The target is a DUF2190 family protein from Gammaproteobacteria: MSAVKIGKHFGNLFPKGVVQIVSPAENVNGLTIQTASIDPTSGYVNLYASETAPTITGDASTRCIFNGNGPAVANSHSQVLLPAPLFVPAGMGLWVTAGSWLPGTTATGSLAITWDLVA

The starting design is an 80-residue minibinder: DDDYEFDPSNPDYLFNVKMYIRNQARQEYGIYVESLSIYLEEYNEDDGSYIFRVEIYDLDGYVYYYTYRFDKDGWLYQLD

Structure prediction before any mutation:
Amino acid sequence: MSAVKIGKHFGNLFPKGVVQIVSPAENVNGLTIQTASIDPTSGYVNLYASETAPTITGDASTRCIFNGNGPAVANSHSQVLLPAPLFVPAGMGLWVTAGSWLPGTTATGSLAITWDLVA
Amino acid sequence: DDDYEFDPSNPDYLFNVKMYIRNQARQEYGIYVESLSIYLEEYNEDDGSYIFRVEIYDLDGYVYYYTYRFDKDGWLYQLD
């Protein structure tokens, strides 16, 4: 298939800590993530969809729906693309985090995401 | 529907289109993108659509040319 929907809302994000993309209150009738790509340069990048925000970058109790995990080296092939649009029910928000598995290291990575809100 | 005002000429928005095309080139064609350039070839004011020309340079120095239509509703169509 050569046709794809690019969502009207977008984010080009290099998260530090927990970054909110869509609040639960903004997601009145549901949303569709139309495209998303993660480039985890160092560490991991997690995309969460939940009623409540993750409290830490590697939160295991919050619903992680998409992630990328990169090695600590440049030119990794760790880039990932969301394989299909993903519906997120009403009342759920979206957050992105970047975290590191290695103590004393700084996570780097990005999320490029587009979405549409259901009216 | 979503009533958010949409500007497909916004460079920050266009970056998302480029990232999608870059990742799809890898997934669909096995092209490992070194660089990707996107050019506005045409704007059709009757229906609000764009024609984009895309040049992809891969890691081995090969060049690929693609044409896309991007409509006012956010649909990206590969024409070739």

The site has two parts. The target's N-terminal stretch, including V4 and I6, pairs backbone to backbone with binder strand 4. Binder helix 1 lies across target F10, N12, T35, A112 and T114, reaching L81. All structures and outcomes here are computed, and none has been tested experimentally. Mutations always refer to the binder, and each design is compared with the working design, the best so far.

True or false: F6L+D73E strengthens binding to the target.

Prediction: True, binding improves greatly. Both positions sit in loops. Leucine rests against target K8 as phenylalanine did, and either acid only grazes target K5. Binder N16 and N23 gain hydrogen bonds to the backbone of target G11 and V80, so the benefit may be indirect. Both mutations enter the working design.

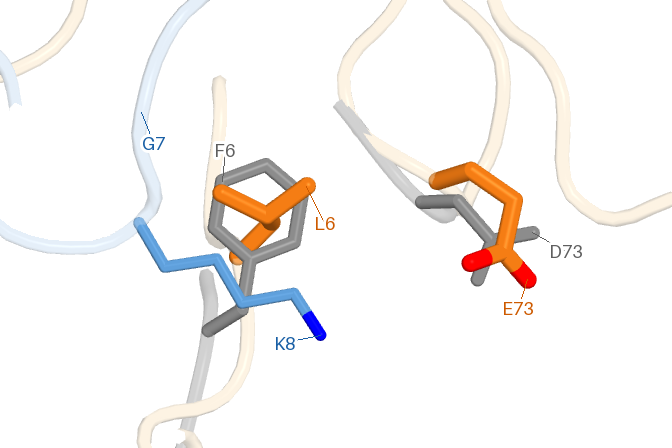
F6L+D73E near target G7 and K8, with old side chains gray, new ones orange and target residues blue. In every panel, a dashed line is a polar contact in that particular model; the discussion ignores those that don't recur across predictions.

Does binding go down after Y20F+E73V?

Prediction: Yes, it falls sharply. Helix position 20 loses its hydroxyl but still meets target V4, T35 and L81, while position 73 stays marginal. Binder D2 and R26 lose contacts with target H9 and H77, but the mutated residues' own contacts do not explain the drop.

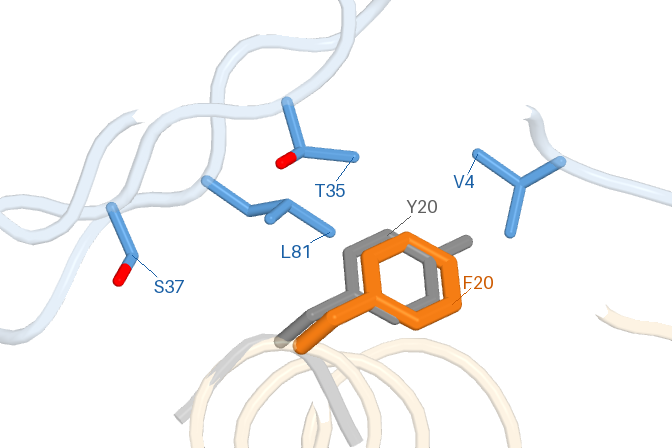
Y20F beside target V4, T35, S37 and L81.

What verdict would you give L59M+L76F?

Prediction: Very unfavorable; binding drops steeply. Loop position 59 gives up only a faint contact with target N75. On strand 4, phenylalanine keeps leucine's contacts with target V4 and I6. Its bulk may disturb the wider fit, since polar contacts disappear elsewhere, including binder R22's salt bridge to target D39.

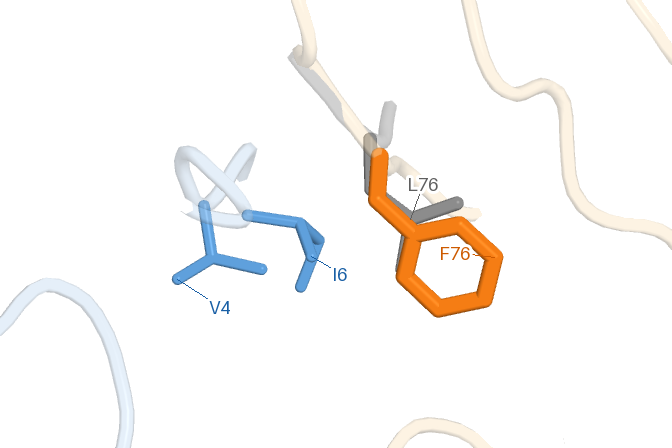
L76F with target V4 and I6.

True or false: Y20A strengthens binding.

Prediction: True, binding improves. Tyrosine lay against target V4, T35 and L81, whereas alanine hardly reaches the surface. Removing the ring may let the helix settle differently: binder N10 now meets target F10, and binder D12 trades a backbone hydrogen bond to target N12 for a side-chain one. Y20A joins the working design.

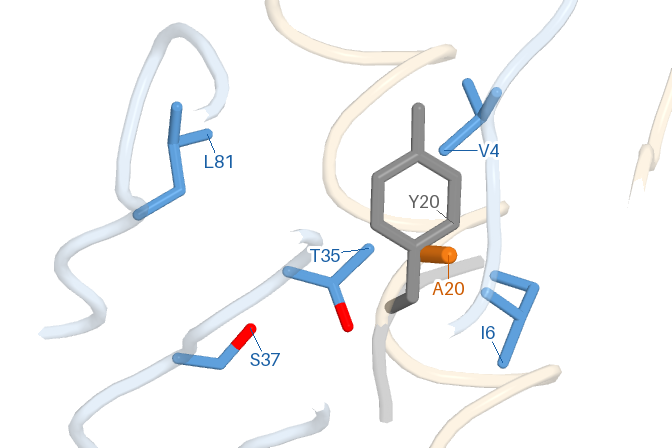
Y20A facing target V4, I6, T35 and L81.

After M19N+A20I, is binding weaker?

Prediction: Yes, much weaker. Asparagine replaces methionine's packing against target S37 with a hydrogen bond, and isoleucine fills the space beside target V4 and T35. Yet binder N10 loses target F10, and binder N16 its bond to target G11. Refilling position 20 may undo alanine's benefit, though M19N could also contribute.

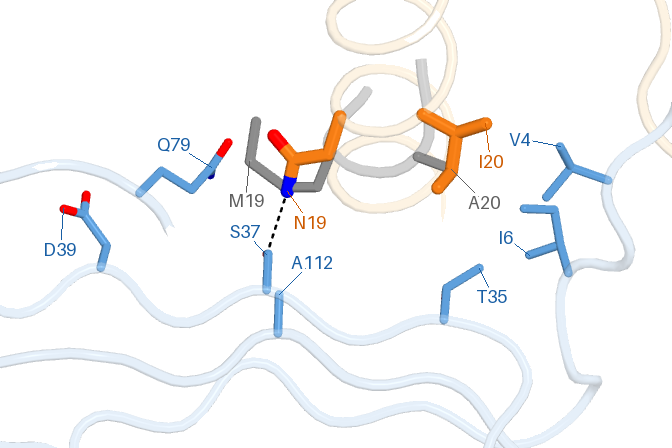
M19N+A20I near target V4, T35 and S37.

How would you judge N16S+N23V?

Prediction: Strongly unfavorable; binding goes down. Binder N16 bonded to the backbone of target G11 and I113, while serine instead lies against target I6 and F10. Further along the helix, valine keeps target L81 but cannot hydrogen-bond to target S37. The binder shifts, plausibly because both polar anchors are gone.

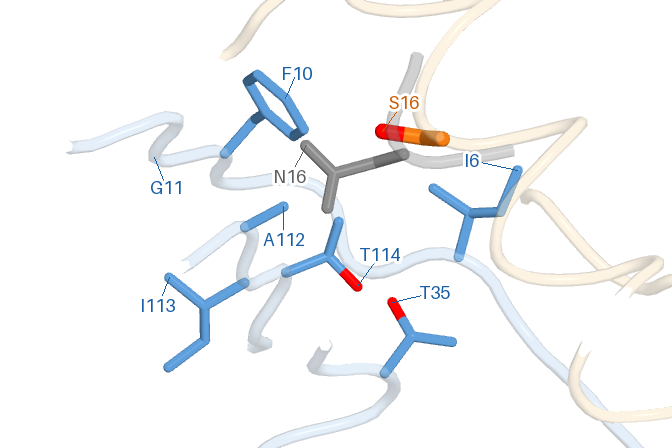
N16S among target I6, F10, G11 and I113.

True or false: Q24L+E73D tightens binding.

Prediction: False; binding is essentially unchanged. Helix position 24 exchanges a hydrogen bond to the backbone of target S2 for nonpolar contact with target V4, perhaps an even trade. The shorter acid at 73 still just brushes target K5. Neither mutation is kept.

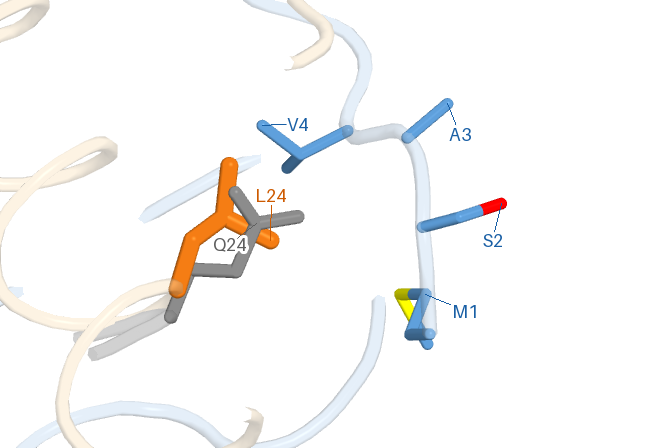
Q24L beside target S2 and V4.

Does R22L+L76W lower binding?

Prediction: Yes, severely. Binder R22 had a salt bridge to target D39, and binder L76 paired with target V4 and touched I6. The variant cannot be placed reliably, so its contacts are unknown. Lost charge pairing and crowding by tryptophan are both possible causes.

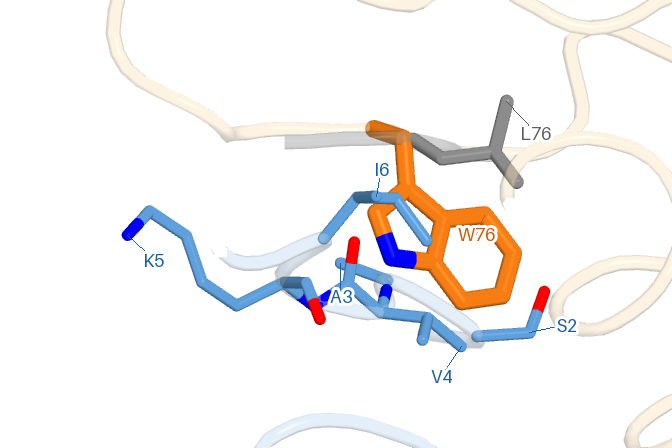
L76W laid onto the earlier design's pose, near target V4 and I6.

What is your verdict on N23R?

Prediction: Unfavorable; binding weakens. Arginine keeps target L81 and reaches P83, but gives up asparagine's hydrogen bond to target S37. Binder N16 also loses its bond to target G11, so the added reach apparently fails to repay the losses.

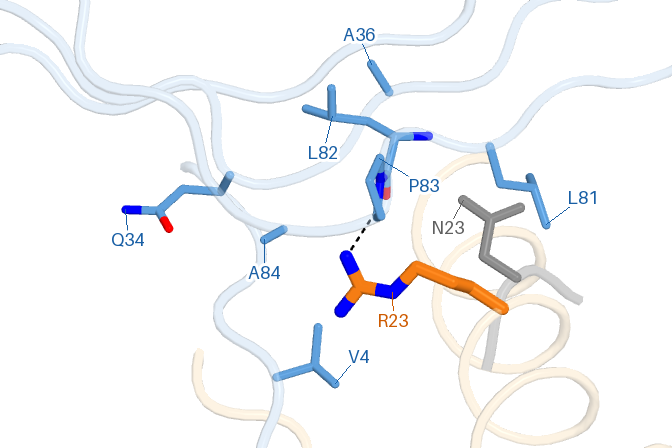
N23R near target L81, L82 and P83.

True or false: N23F+Q78L improves binding.

Prediction: False; binding gets far weaker. Phenylalanine retains target L81 but offers target S37 no hydrogen bond. On strand 4, leucine only skims target M1 and S2, where glutamine had no stable contact. Bonds from binder D12 and N16 also disappear, suggesting a poorly seated helix.

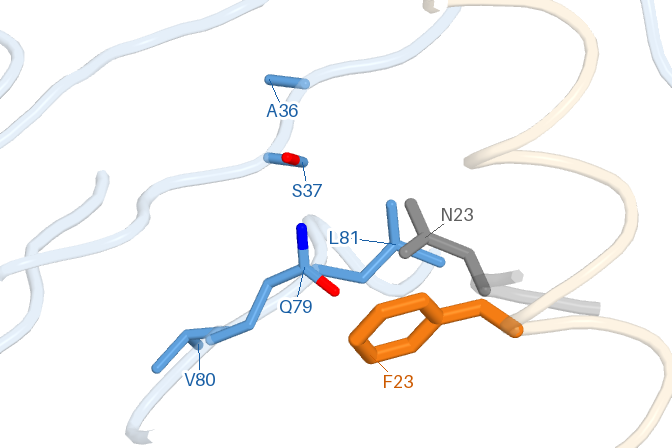
N23F with target S37, Q79 and L81.

Will binding fall with Y13R+Q27E?

Prediction: Yes, it falls. At helix position 13, arginine preserves tyrosine's contacts with target G7 and F10 but loses I6. Glutamate at 27 lacks glutamine's donor amide, loses the bond to target P83's backbone and retreats from target L81. Either loss could matter.

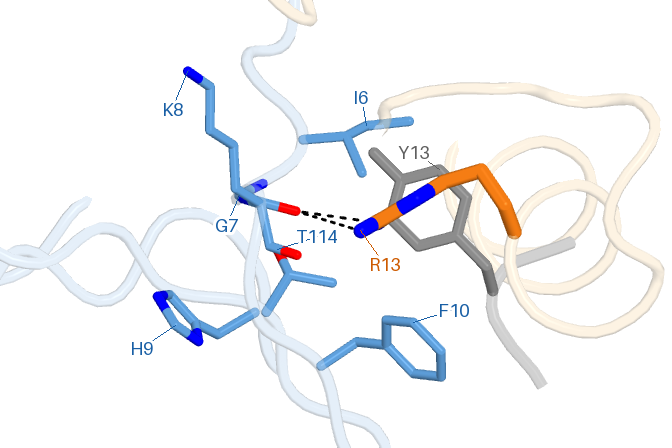
Y13R beside target I6, G7 and F10.

How would you rate D12M+R26M?

Prediction: Very unfavorable; binding drops sharply. Methionine at helix position 12 still covers target F10 and N12, but bonds to N12 only through backbone. At 26, methionine abandons arginine's contacts with target Q79 and L81. Removing these polar side chains probably costs useful hydrogen bonds.

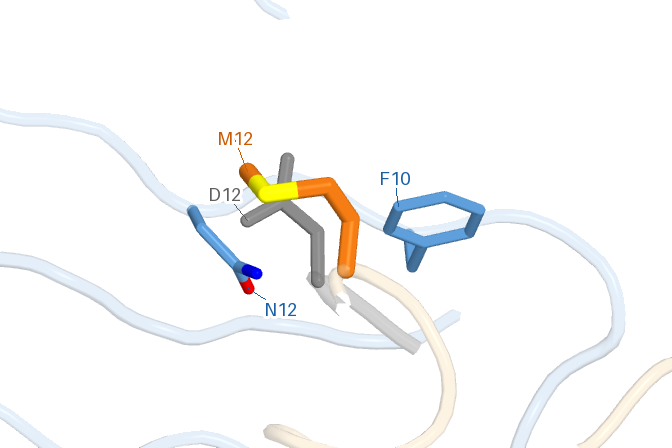
D12M with target F10 and N12.

True or false: N23R+F70L strengthens binding.

Prediction: True, binding improves. Arginine again gives up target S37, but now hydrogen-bonds to the backbone of target P83. On strand 3, leucine largely withdraws from target I6, where phenylalanine rested, and binder E73 gains a backbone bond to target K5. Since N23R alone hurt, F70L makes the difference here, perhaps by allowing closer seating, though it is not tried alone. Both join the working design.

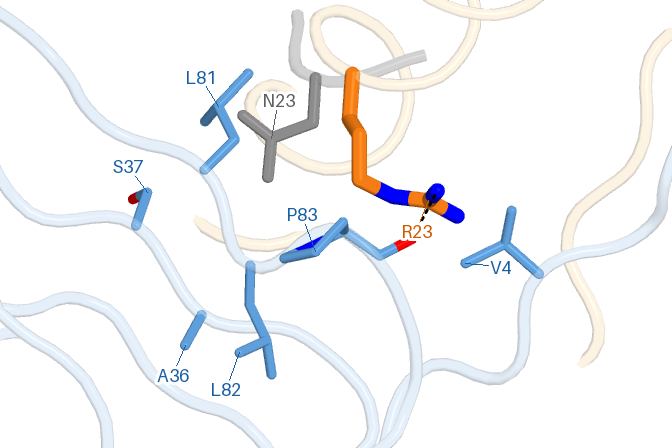
N23R near target S37, L81 and P83.

Does binding decline after Q78M?

Prediction: No, it stays level. Glutamine now rests against target M1, and methionine does the same. A more hydrophobic side chain seems to add little at this chain end, and the working design keeps glutamine.

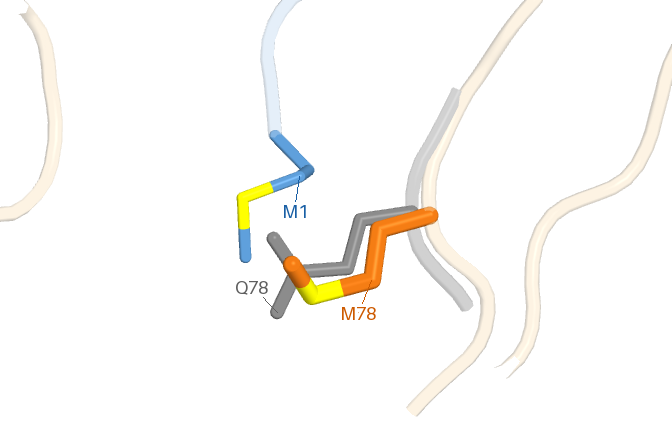
Q78M beside target M1.

What verdict does N10V deserve?

Prediction: Unfavorable; binding goes down. Both side chains touch target F10 from the loop before the helix, but nearby binder D12 loses its hydrogen bond to target N12. Branched valine may alter how the loop positions the helix.

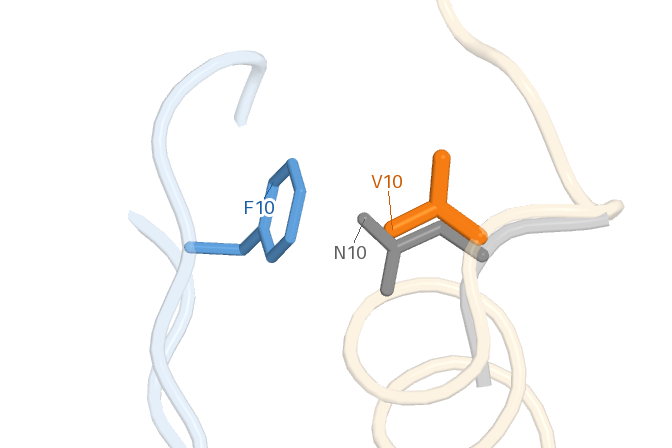
N10V against target F10.

True or false: D3S+A20V increases binding.

Prediction: False; binding gets weaker. Loop position 3 loses only a glancing contact with target K8. Valine presses against target V4, I6 and T35, which alanine scarcely reached, while binder V17 loses target I6. Extra bulk may again prop the helix away, although D3S cannot be excluded.

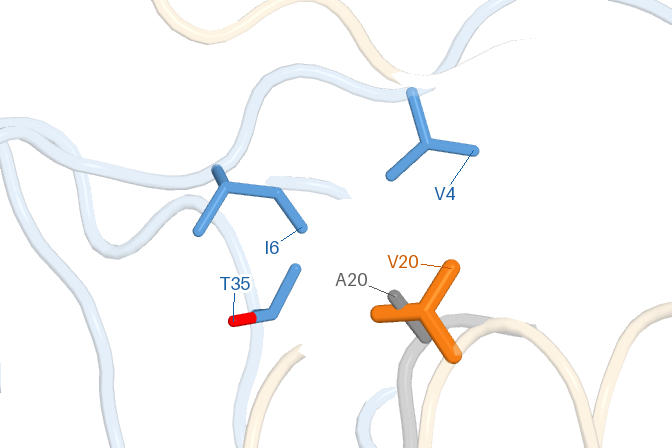
A20V facing target V4, I6 and T35.

Is binding reduced by D12H+Q27F?

Prediction: Yes, greatly. Histidine stays against target F10 and N12 but lacks aspartate's hydrogen bond to N12. Phenylalanine turns a marginal contact into packing with target L81 and P83, while binder R23 loses L81. Both the missing bond and competition for that surface could contribute.

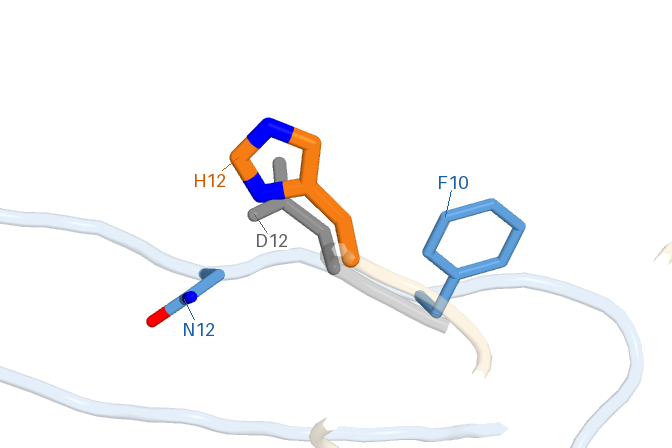
D12H with target F10 and N12.

What would you conclude about D12Q?

Prediction: Strongly unfavorable; binding falls steeply. Glutamine also touches target F10 and N12 without making the hydrogen bond, and binder F15 and N16 lose some packing. This single mutation suggests that aspartate's short reach, its charge, or both suit the site.

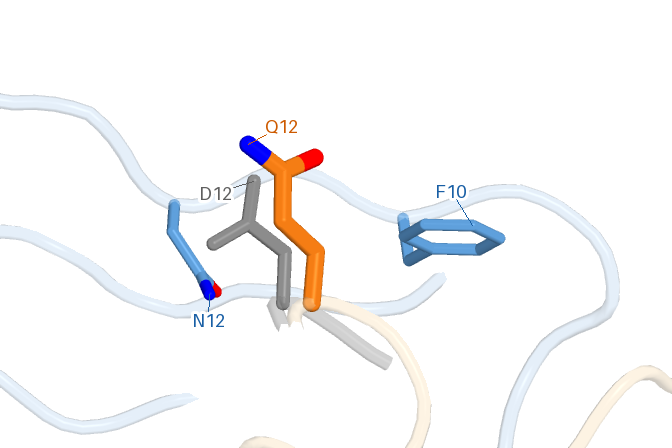
D12Q with target F10 and N12.

The best design overall carries F6L+Y20A+N23R+F70L+D73E and is predicted to bind far better than the start: DDDYELDPSNPDYLFNVKMAIRRQARQEYGIYVESLSIYLEEYNEDDGSYIFRVEIYDLDGYVYYYTYRLDKEGWLYQLD

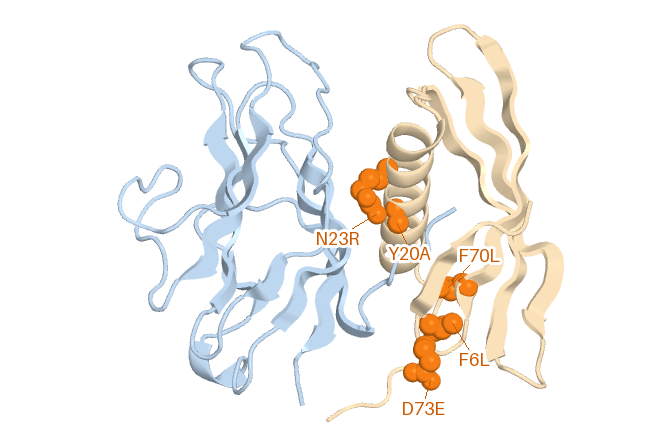
The final complex, with the target pale blue, the binder pale orange and side chains that differ from the start as orange spheres.

So what does this target want? The predictions favor a binder strand that pairs with target V4 and I6 through L76 and G74, beside a helix anchored by specific polar side chains. Aspartate at binder position 12, bonding to target N12, has the clearest support. Asparagine at 16 reaches the backbone of target G11 and I113, tyrosine at 13 covers target I6 and F10, and asparagine outperforms valine at 10. Arginine at 23 reaches target P83, but is favored only alongside leucine at 70.

The predictions also favor leaving room near target V4 and I6, above all with alanine at binder position 20. Designs that enlarge it, put an aromatic residue at 76, or replace hydrogen-bonding helix residues with hydrophobic ones mostly fare worse, though that evidence comes from paired mutations. Modest side chains that preserve the helix's hydrogen bonds are expected to serve better than added bulk.